Client: My target is a peptidase S24/S26A/S26B/S26C domain-containing protein from Alicyclobacillus: MDHVHIPTFGIVPSLEVASLEASENAPDLVVKSYAPYRRFAVQIGDDGLDTFGLLEGDYAVFREQRWPNNECQVCLVTLGDEVTMRVIERIDNPEVLLRVSGEKVPTLELAPTDFSIIGVLDGVIRKEFVVLRQPEKLETDWGC

The starting minibinder is: GPLTPKEKMYLYLFEIFLKEDEEKFKRMSPEDAVAEFMRQFGFDENDEKKIALGVEFHRAFFAQ

Here is the predicted structure of the unmutated complex.
């Protein structure tokens, strides 16, 4: 059984936005037996997507992908220079919906030129099952 | 025949992708540009119909 090291990039909320800063000292998640996709993780910063299984303190694992494959996928999105997580709906329409659980914040209706997707949710790992380790080389090759 | 909504969105996203670096993508073969787009955006790289649509779009986008 192989172990996959997935870099982390801090804490990202859903009820507000955060600045996403690369860190040379950010730890990796160590996970067994994943498919060979380029992935990264963030710690979930609040309960804004709780009905989608994203609980504060747990880790959201994203694959590097710029558009969702299906309706209602959680994505890591940038709005200008800031980052948050949203569920993406109406993905085959010229304007898509970006929302959170319930009506905790207003749903945005945006064209693909108004925001960017930097990851599509690939899994959630409960914080109790996470091992964080410092990488042997502190390089980031994902560009924001 | 007419394009489906999924095919229209696919091409709209491809157009956005090409516009990010037109000089680069003009120099690439249509097939290589489509493959890179499909990989980054998560489209099925074995979807022959979408590949053909993308290749035709690339040729038209960069034609004089």
């Amino acid at each position: 059984m192989d172990h996959v090291h997935i870099p982390t990039f801090g804490i990202v909320p859903s009820l507000e936005v955060a600045s996403l800063e690369a860190s040379e000292n950010a730890p990796d998640l160590v996970v067994k037996s994943y498919a060979p996709y380029r992935r990264f993780a963030v710690q979930i910063g609040d309960d804004g997507l709780d009905t989608f299984g994203l609980l504060e303190g747990d880790y959201a694992v994203f694959r590097e992908q710029r558009w969702p494959n299906n309706e209602c996928q959680v994505c890591l999105v940038t709005l200008g220079d800031e980052v948050t997580m949203r569920v993406i709906e109406r993905i085959d329409n010229p304007e898509v919906l970006l929302r959170v659980s319930g009506e905790k914040v207003p749903t945005l209706e945006l064209a693909p030129t108004d925001f960017s997707i930097i990851g599509v949710l690939d899994g959630v790992i409960r914080k109790e099952f996470v091992v964080l380790r410092q990488p042997e080389k502190l390089e980031t090759d994902w560009g924001c | 025949g007419p394009l489906t909504p999924k095919e229209k969105m696919y091409l709209y996203l491809f157009e956005i992708f090409l516009k990010e670096d037109e000089e680069k993508f003009k120099r690439m073969s249509p097939e290589d540009a489509v493959a890179e787009f499909m990989r980054q955006f998560g489209f099925d790289e074995n979807d022959e119909k979408k590949i053909a649509l993308g290749v035709e779009f690339h040729r038209a986008f960069f034609a004089q």

How does it sit?

Consultant: Every structure and outcome here is computed, with no assay behind it. The binder meets mostly loops on the target. From its first helix, Lys6 forms a salt bridge with target Asp92, and Met9 lies against Asp92, Asn93 and Pro94. Tyr12, Leu13 and Ile16 gather around target Pro112, with Leu13 also reaching Trp67 and Ile16 reaching Thr113. Glu20 pairs with target Arg66. From the binder's third helix, Gln40 hydrogen-bonds to Arg66 and Phe41 rests on Arg66 and Trp67. In the following loop, Gly42 makes a backbone hydrogen bond to target Asn69.

Client: With that as the running best, does editing the binder with M9R and G42Q help or hurt?

Consultant: It hurts badly, by prediction. No reliable pose emerges to compare with Met9's packing and Gly42's hydrogen bond, and this variant alone cannot say which edit is responsible.

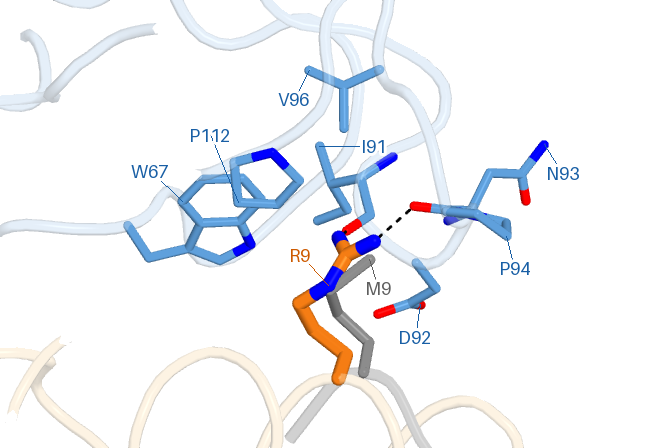
M9R near target Trp67, Asp92 and Pro112, with the old side chain gray, the new one orange and target residues blue. In every panel, a dashed line is a polar contact in that particular model; the description keeps to bonds found in a majority of the models.

Client: Explain what P5T with F41K does to binding.

Consultant: It greatly impairs predicted binding, and the placement becomes uncertain. Binder Pro5 only grazes target Asp92. Lys41 would put a positive charge beside target Arg66, a plausible problem, though the edits are not separated.

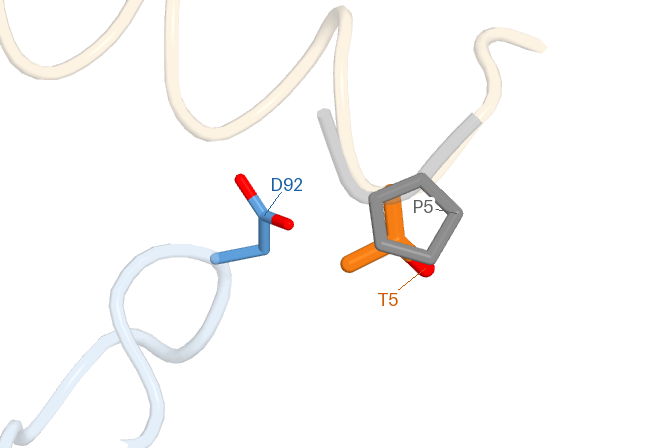
P5T beside target Asp92, overlaid on the earlier pose.

Client: Does L13A leave affinity intact?

Consultant: No, predicted affinity drops sharply, with no dependable pose. Alanine is probably too short to span target Trp67 and Pro112 as leucine does.

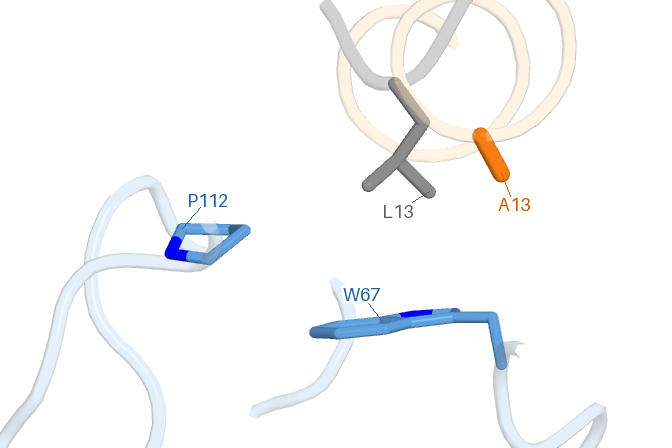
L13A near target Trp67 and Pro112.

Client: Do I16F and F41Q help or hurt?

Consultant: They are predicted to hurt severely, leaving the docking unresolved. A ring at 16 might crowd target Pro112 and Thr113, while glutamine at 41 offers Trp67 less nonpolar surface. Either could be responsible.

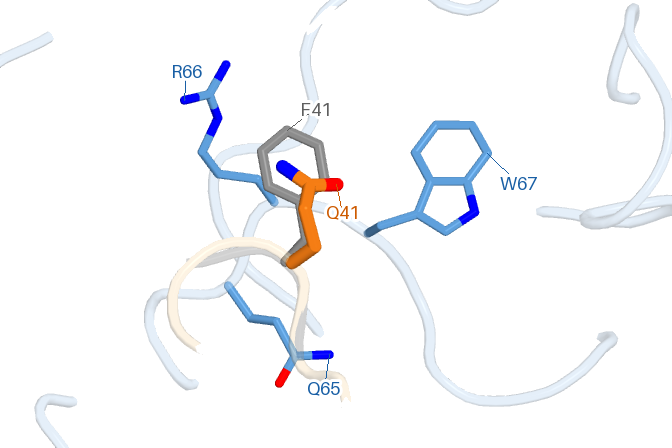
F41Q near target Arg66 and Trp67, overlaid on the earlier pose.

Client: What do K6Y and G42T do?

Consultant: They strongly impair modelled binding, and no clear pose remains. Tyrosine cannot keep the salt bridge to target Asp92, and threonine may restrict the loop that meets Asn69. Their shares are unknown.

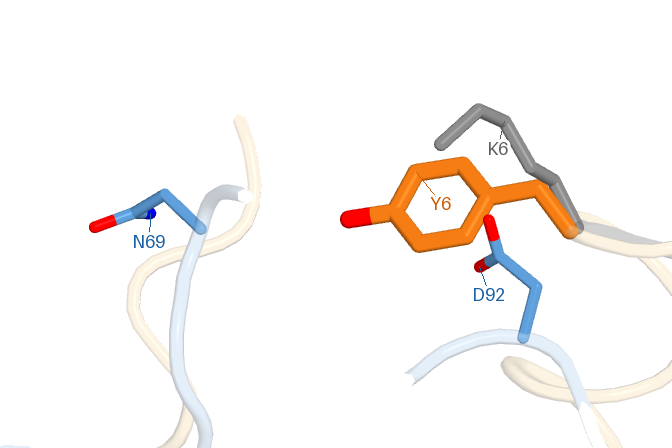
K6Y with target Asn69 and Asp92, overlaid on the earlier pose.

Client: Does affinity survive K6I with L13I?

Consultant: No, it is expected to fall steeply, without a trustworthy pose. Position 6 loses its charge, and isoleucine, branching closer to the backbone than leucine, may fit Trp67 and Pro112 poorly.

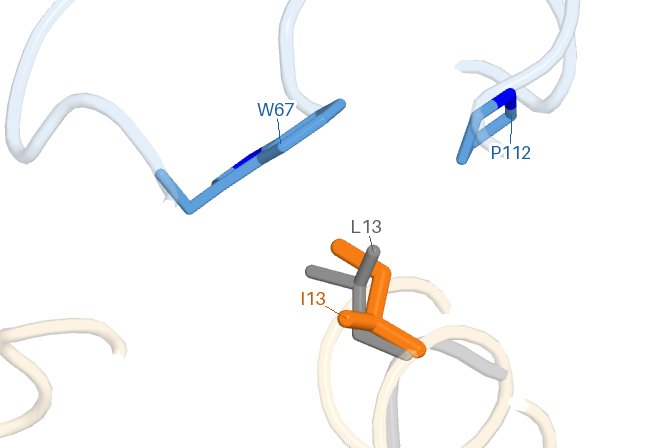
L13I near target Trp67 and Pro112, overlaid on the earlier pose.

Client: Do P5Y and E20L help or hurt?

Consultant: They hurt heavily in the prediction, which cannot place the binder firmly. Leucine cannot form Glu20's salt bridge with target Arg66, although the bulky Tyr5 could also contribute.

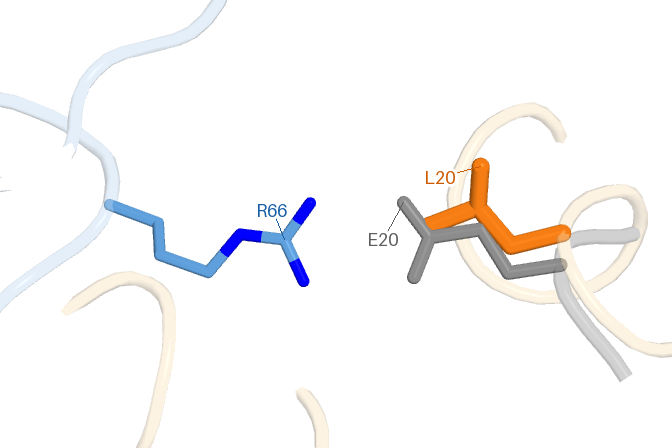
E20L beside target Arg66.

Client: Explain the effect of P5N with F41W.

Consultant: Predicted binding is much weaker. Asn5 still just brushes target Asp92, and Trp41 still lies on Arg66 and Trp67. But the binder shifts, and Met9 loses its packing on Pro94, as does Gln40 on Arg66. The larger ring may be displacing it, though that edit is not isolated.

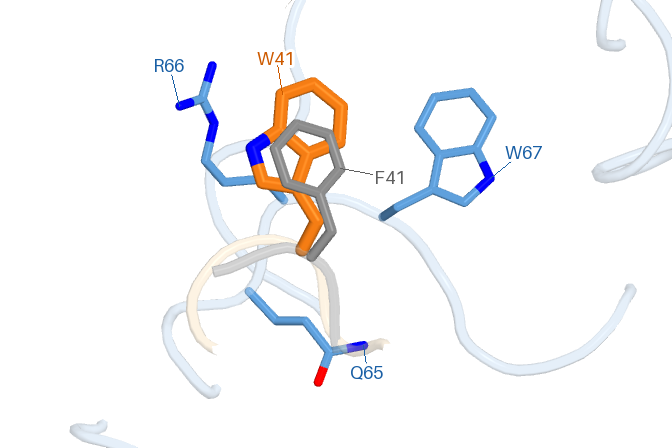
F41W near target Gln65, Arg66 and Trp67.

Client: Does F41M alone preserve affinity?

Consultant: No, computed affinity drops a long way, and the pose is unreliable. Methionine is hydrophobic too, so target Arg66 and Trp67 seem to need the size and flat shape of the phenyl ring.

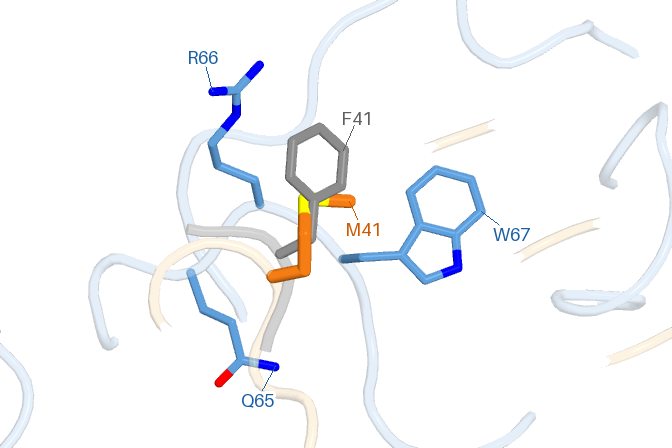
F41M near target Gln65, Arg66 and Trp67.

Client: Do P5R and L13Y help or hurt?

Consultant: They hurt greatly, as modelled. Yet Arg5 now rests against target Asp92, and Tyr13 keeps leucine's contacts with Trp67 and Pro112 while adding a hydrogen bond to the Ile91 backbone. The contacts do not explain this loss.

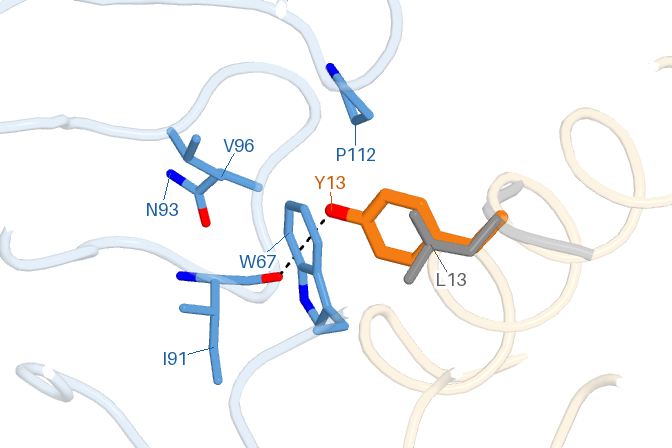
L13Y near target Trp67, Ile91 and Pro112.

Client: What does G42Q do by itself?

Consultant: It severely impairs predicted binding, with no settled pose. Gly42 bonds to target Asn69 through its backbone, so I infer that a side chain crowds the site or disfavors the loop's shape. This edit could account for the loss seen alongside M9R.

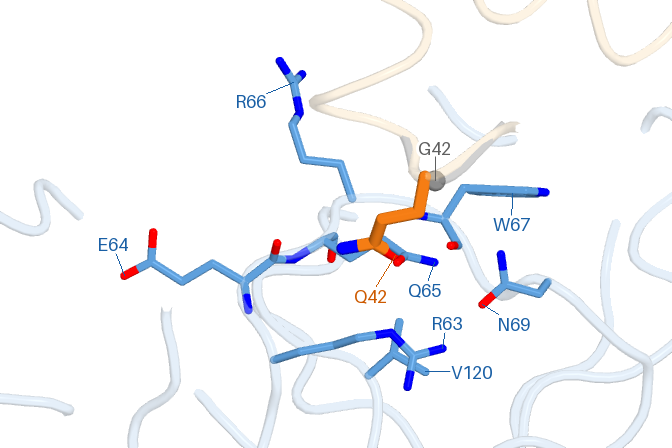
G42Q near target Arg66, Trp67 and Asn69, overlaid on the earlier pose.

Client: Is affinity intact with L13K and E20D?

Consultant: No, the prediction is far weaker and the docking unclear. Lysine brings charge to the nonpolar Trp67 and Pro112 patch, and aspartate may be too short to reach Arg66 well. Neither can be singled out.

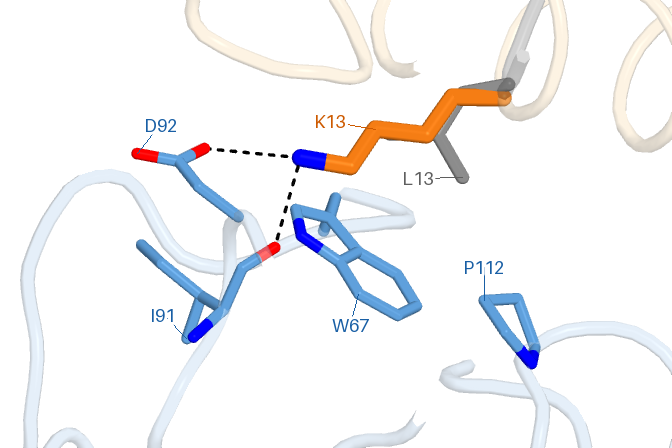
L13K near target Trp67, Asp92 and Pro112.

Client: Do K6N and M9Y help or hurt?

Consultant: They are expected to hurt a great deal, and no convincing pose appears. Asparagine gives up the charge pairing with target Asp92, while a rigid tyrosine may not follow that loop as methionine does.

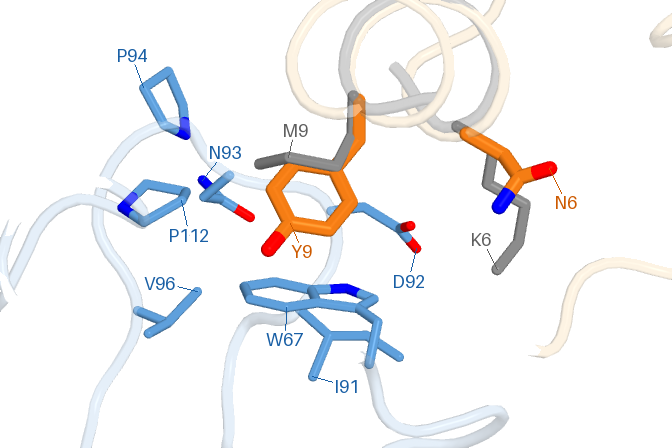
M9Y and K6N near target Asp92, Asn93 and Pro94, overlaid on the earlier pose.

Client: Explain what M9Y does with G42Y.

Consultant: The pair weakens modelled binding drastically, again without a firm pose. Replacing the glycine beside target Asn69 may be enough, so this says little about tyrosine at 9. The starting design remains the running best.

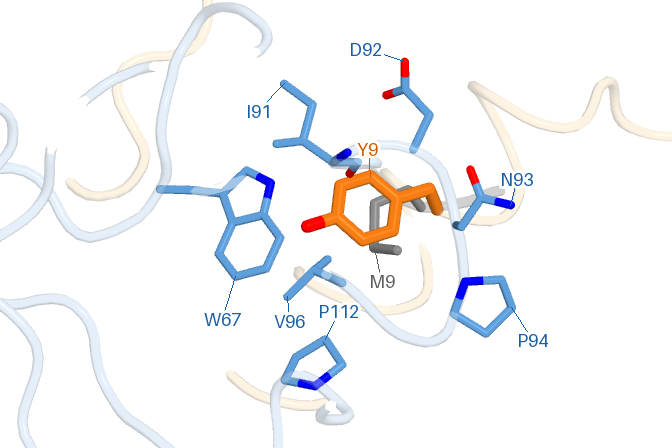
M9Y near target Asp92, Asn93 and Pro94, overlaid on the earlier pose.

Client: Do M9R and A33V leave affinity intact?

Consultant: No, predicted affinity actually increases. Where Met9 lay along target Asp92, Asn93 and Pro94, Arg9 packs against Trp67 and Pro112 and hydrogen-bonds to the backbone of Ile91 and Asn93. Arginine suits such a spot, with a long nonpolar stem and a tip that donates hydrogen bonds. Binder Leu13 loses contact with Pro112. Position 33, in the third helix, has no stable target contact before or after, so Arg9 is the likelier cause, but Val33 could act indirectly. Both edits enter the running best.

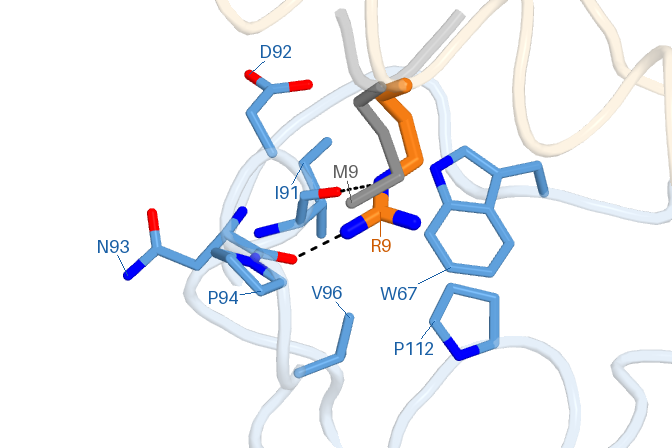
M9R near target Trp67, Ile91, Asn93 and Pro112.

Client: On that design, does E20Q help or hurt?

Consultant: It hurts substantially, by prediction. Gln20 still hydrogen-bonds to target Arg66, but the salt bridge is gone. The two side chains are similar in size, which points to the negative charge as what matters.

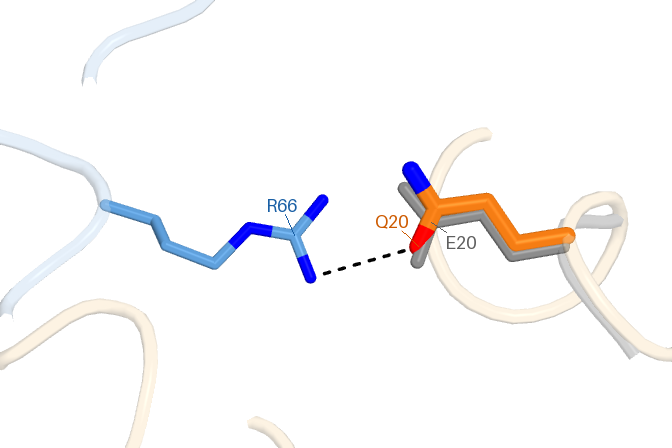
E20Q beside target Arg66.

Client: Explain what Y12E does to binding.

Consultant: It enhances predicted binding. In the running best, Tyr12 lies against target Pro112 and Thr113, whereas Glu12 only skims Pro112. Meanwhile, binder Arg9 gains packing on target Asp92. Removing the ring may let Arg9 settle better, though the contacts do not establish that. Y12E joins the running best.

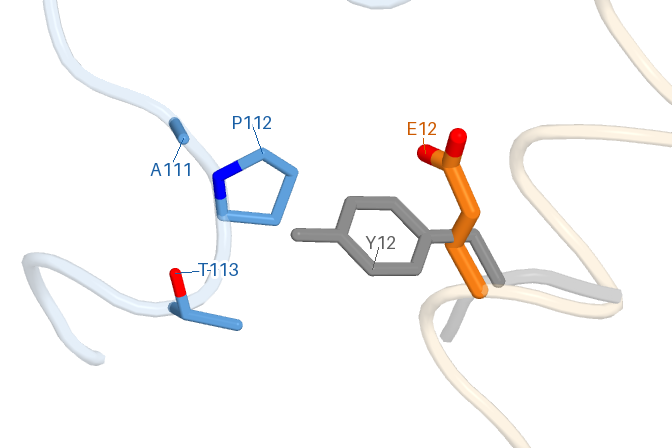
Y12E near target Ala111, Pro112 and Thr113.

Client: Does affinity hold with E20R?

Consultant: No, computed affinity falls sharply, and the binder has no assured position. Arginine probably turns the attraction to target Arg66 into repulsion.

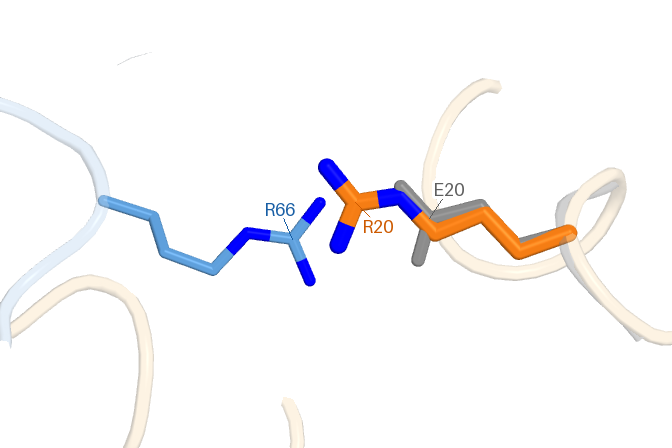
E20R beside target Arg66, overlaid on the earlier pose.

Client: Does R9E help or hurt?

Consultant: It is predicted to hurt badly, leaving no credible pose. Glutamate cannot donate arginine's hydrogen bonds to the backbone of target Ile91 and Asn93, and it would likely repel Asp92.

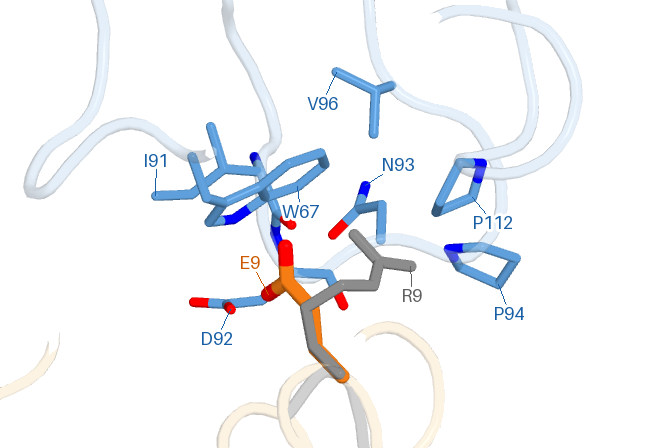
R9E near target Ile91, Asp92 and Asn93, overlaid on the earlier pose.

Client: Which design is best overall?

Consultant: The one carrying M9R, Y12E and A33V. It is predicted to bind far better than the start, and its interface is modelled with confidence. Its sequence is: GPLTPKEKRYLELFEIFLKEDEEKFKRMSPEDVVAEFMRQFGFDENDEKKIALGVEFHRAFFAQ

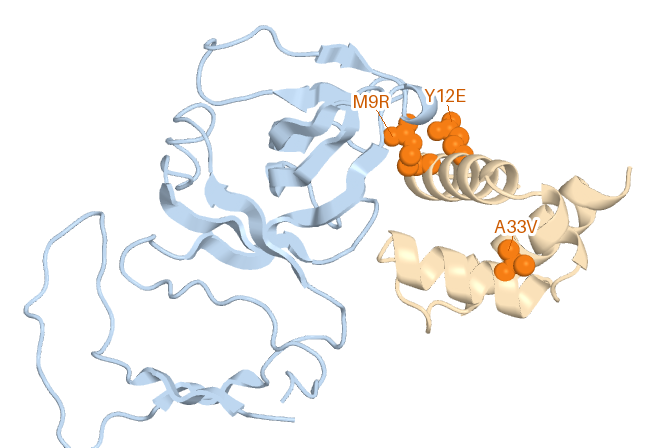
The final complex, with the target pale blue, the binder pale orange and the changed side chains as orange spheres.

Client: What does this target want from a binder?

Consultant: The predictions favor complementary charges around a closely fitted nonpolar core. That means Lys6 and Arg9 near target Asp92, with Arg9 also bonding to the loop backbone, and Glu20 opposite target Arg66. In the core they favor Leu13 on Trp67, Phe41 on Arg66 and Trp67, and Ile16 on Pro112 and Thr113. Gln40 and Gly42 supply hydrogen bonds to Arg66 and Asn69, and glutamate is preferred to tyrosine at 12.

They disfavor an acid at 9, neutralizing or reversing the charge at 20, shrinking Leu13, trading the ring at 41 for a flexible chain, and adding a side chain at 42. The case for Lys6 and Ile16 is less direct, since they change only in paired edits, and Gln40 is never varied.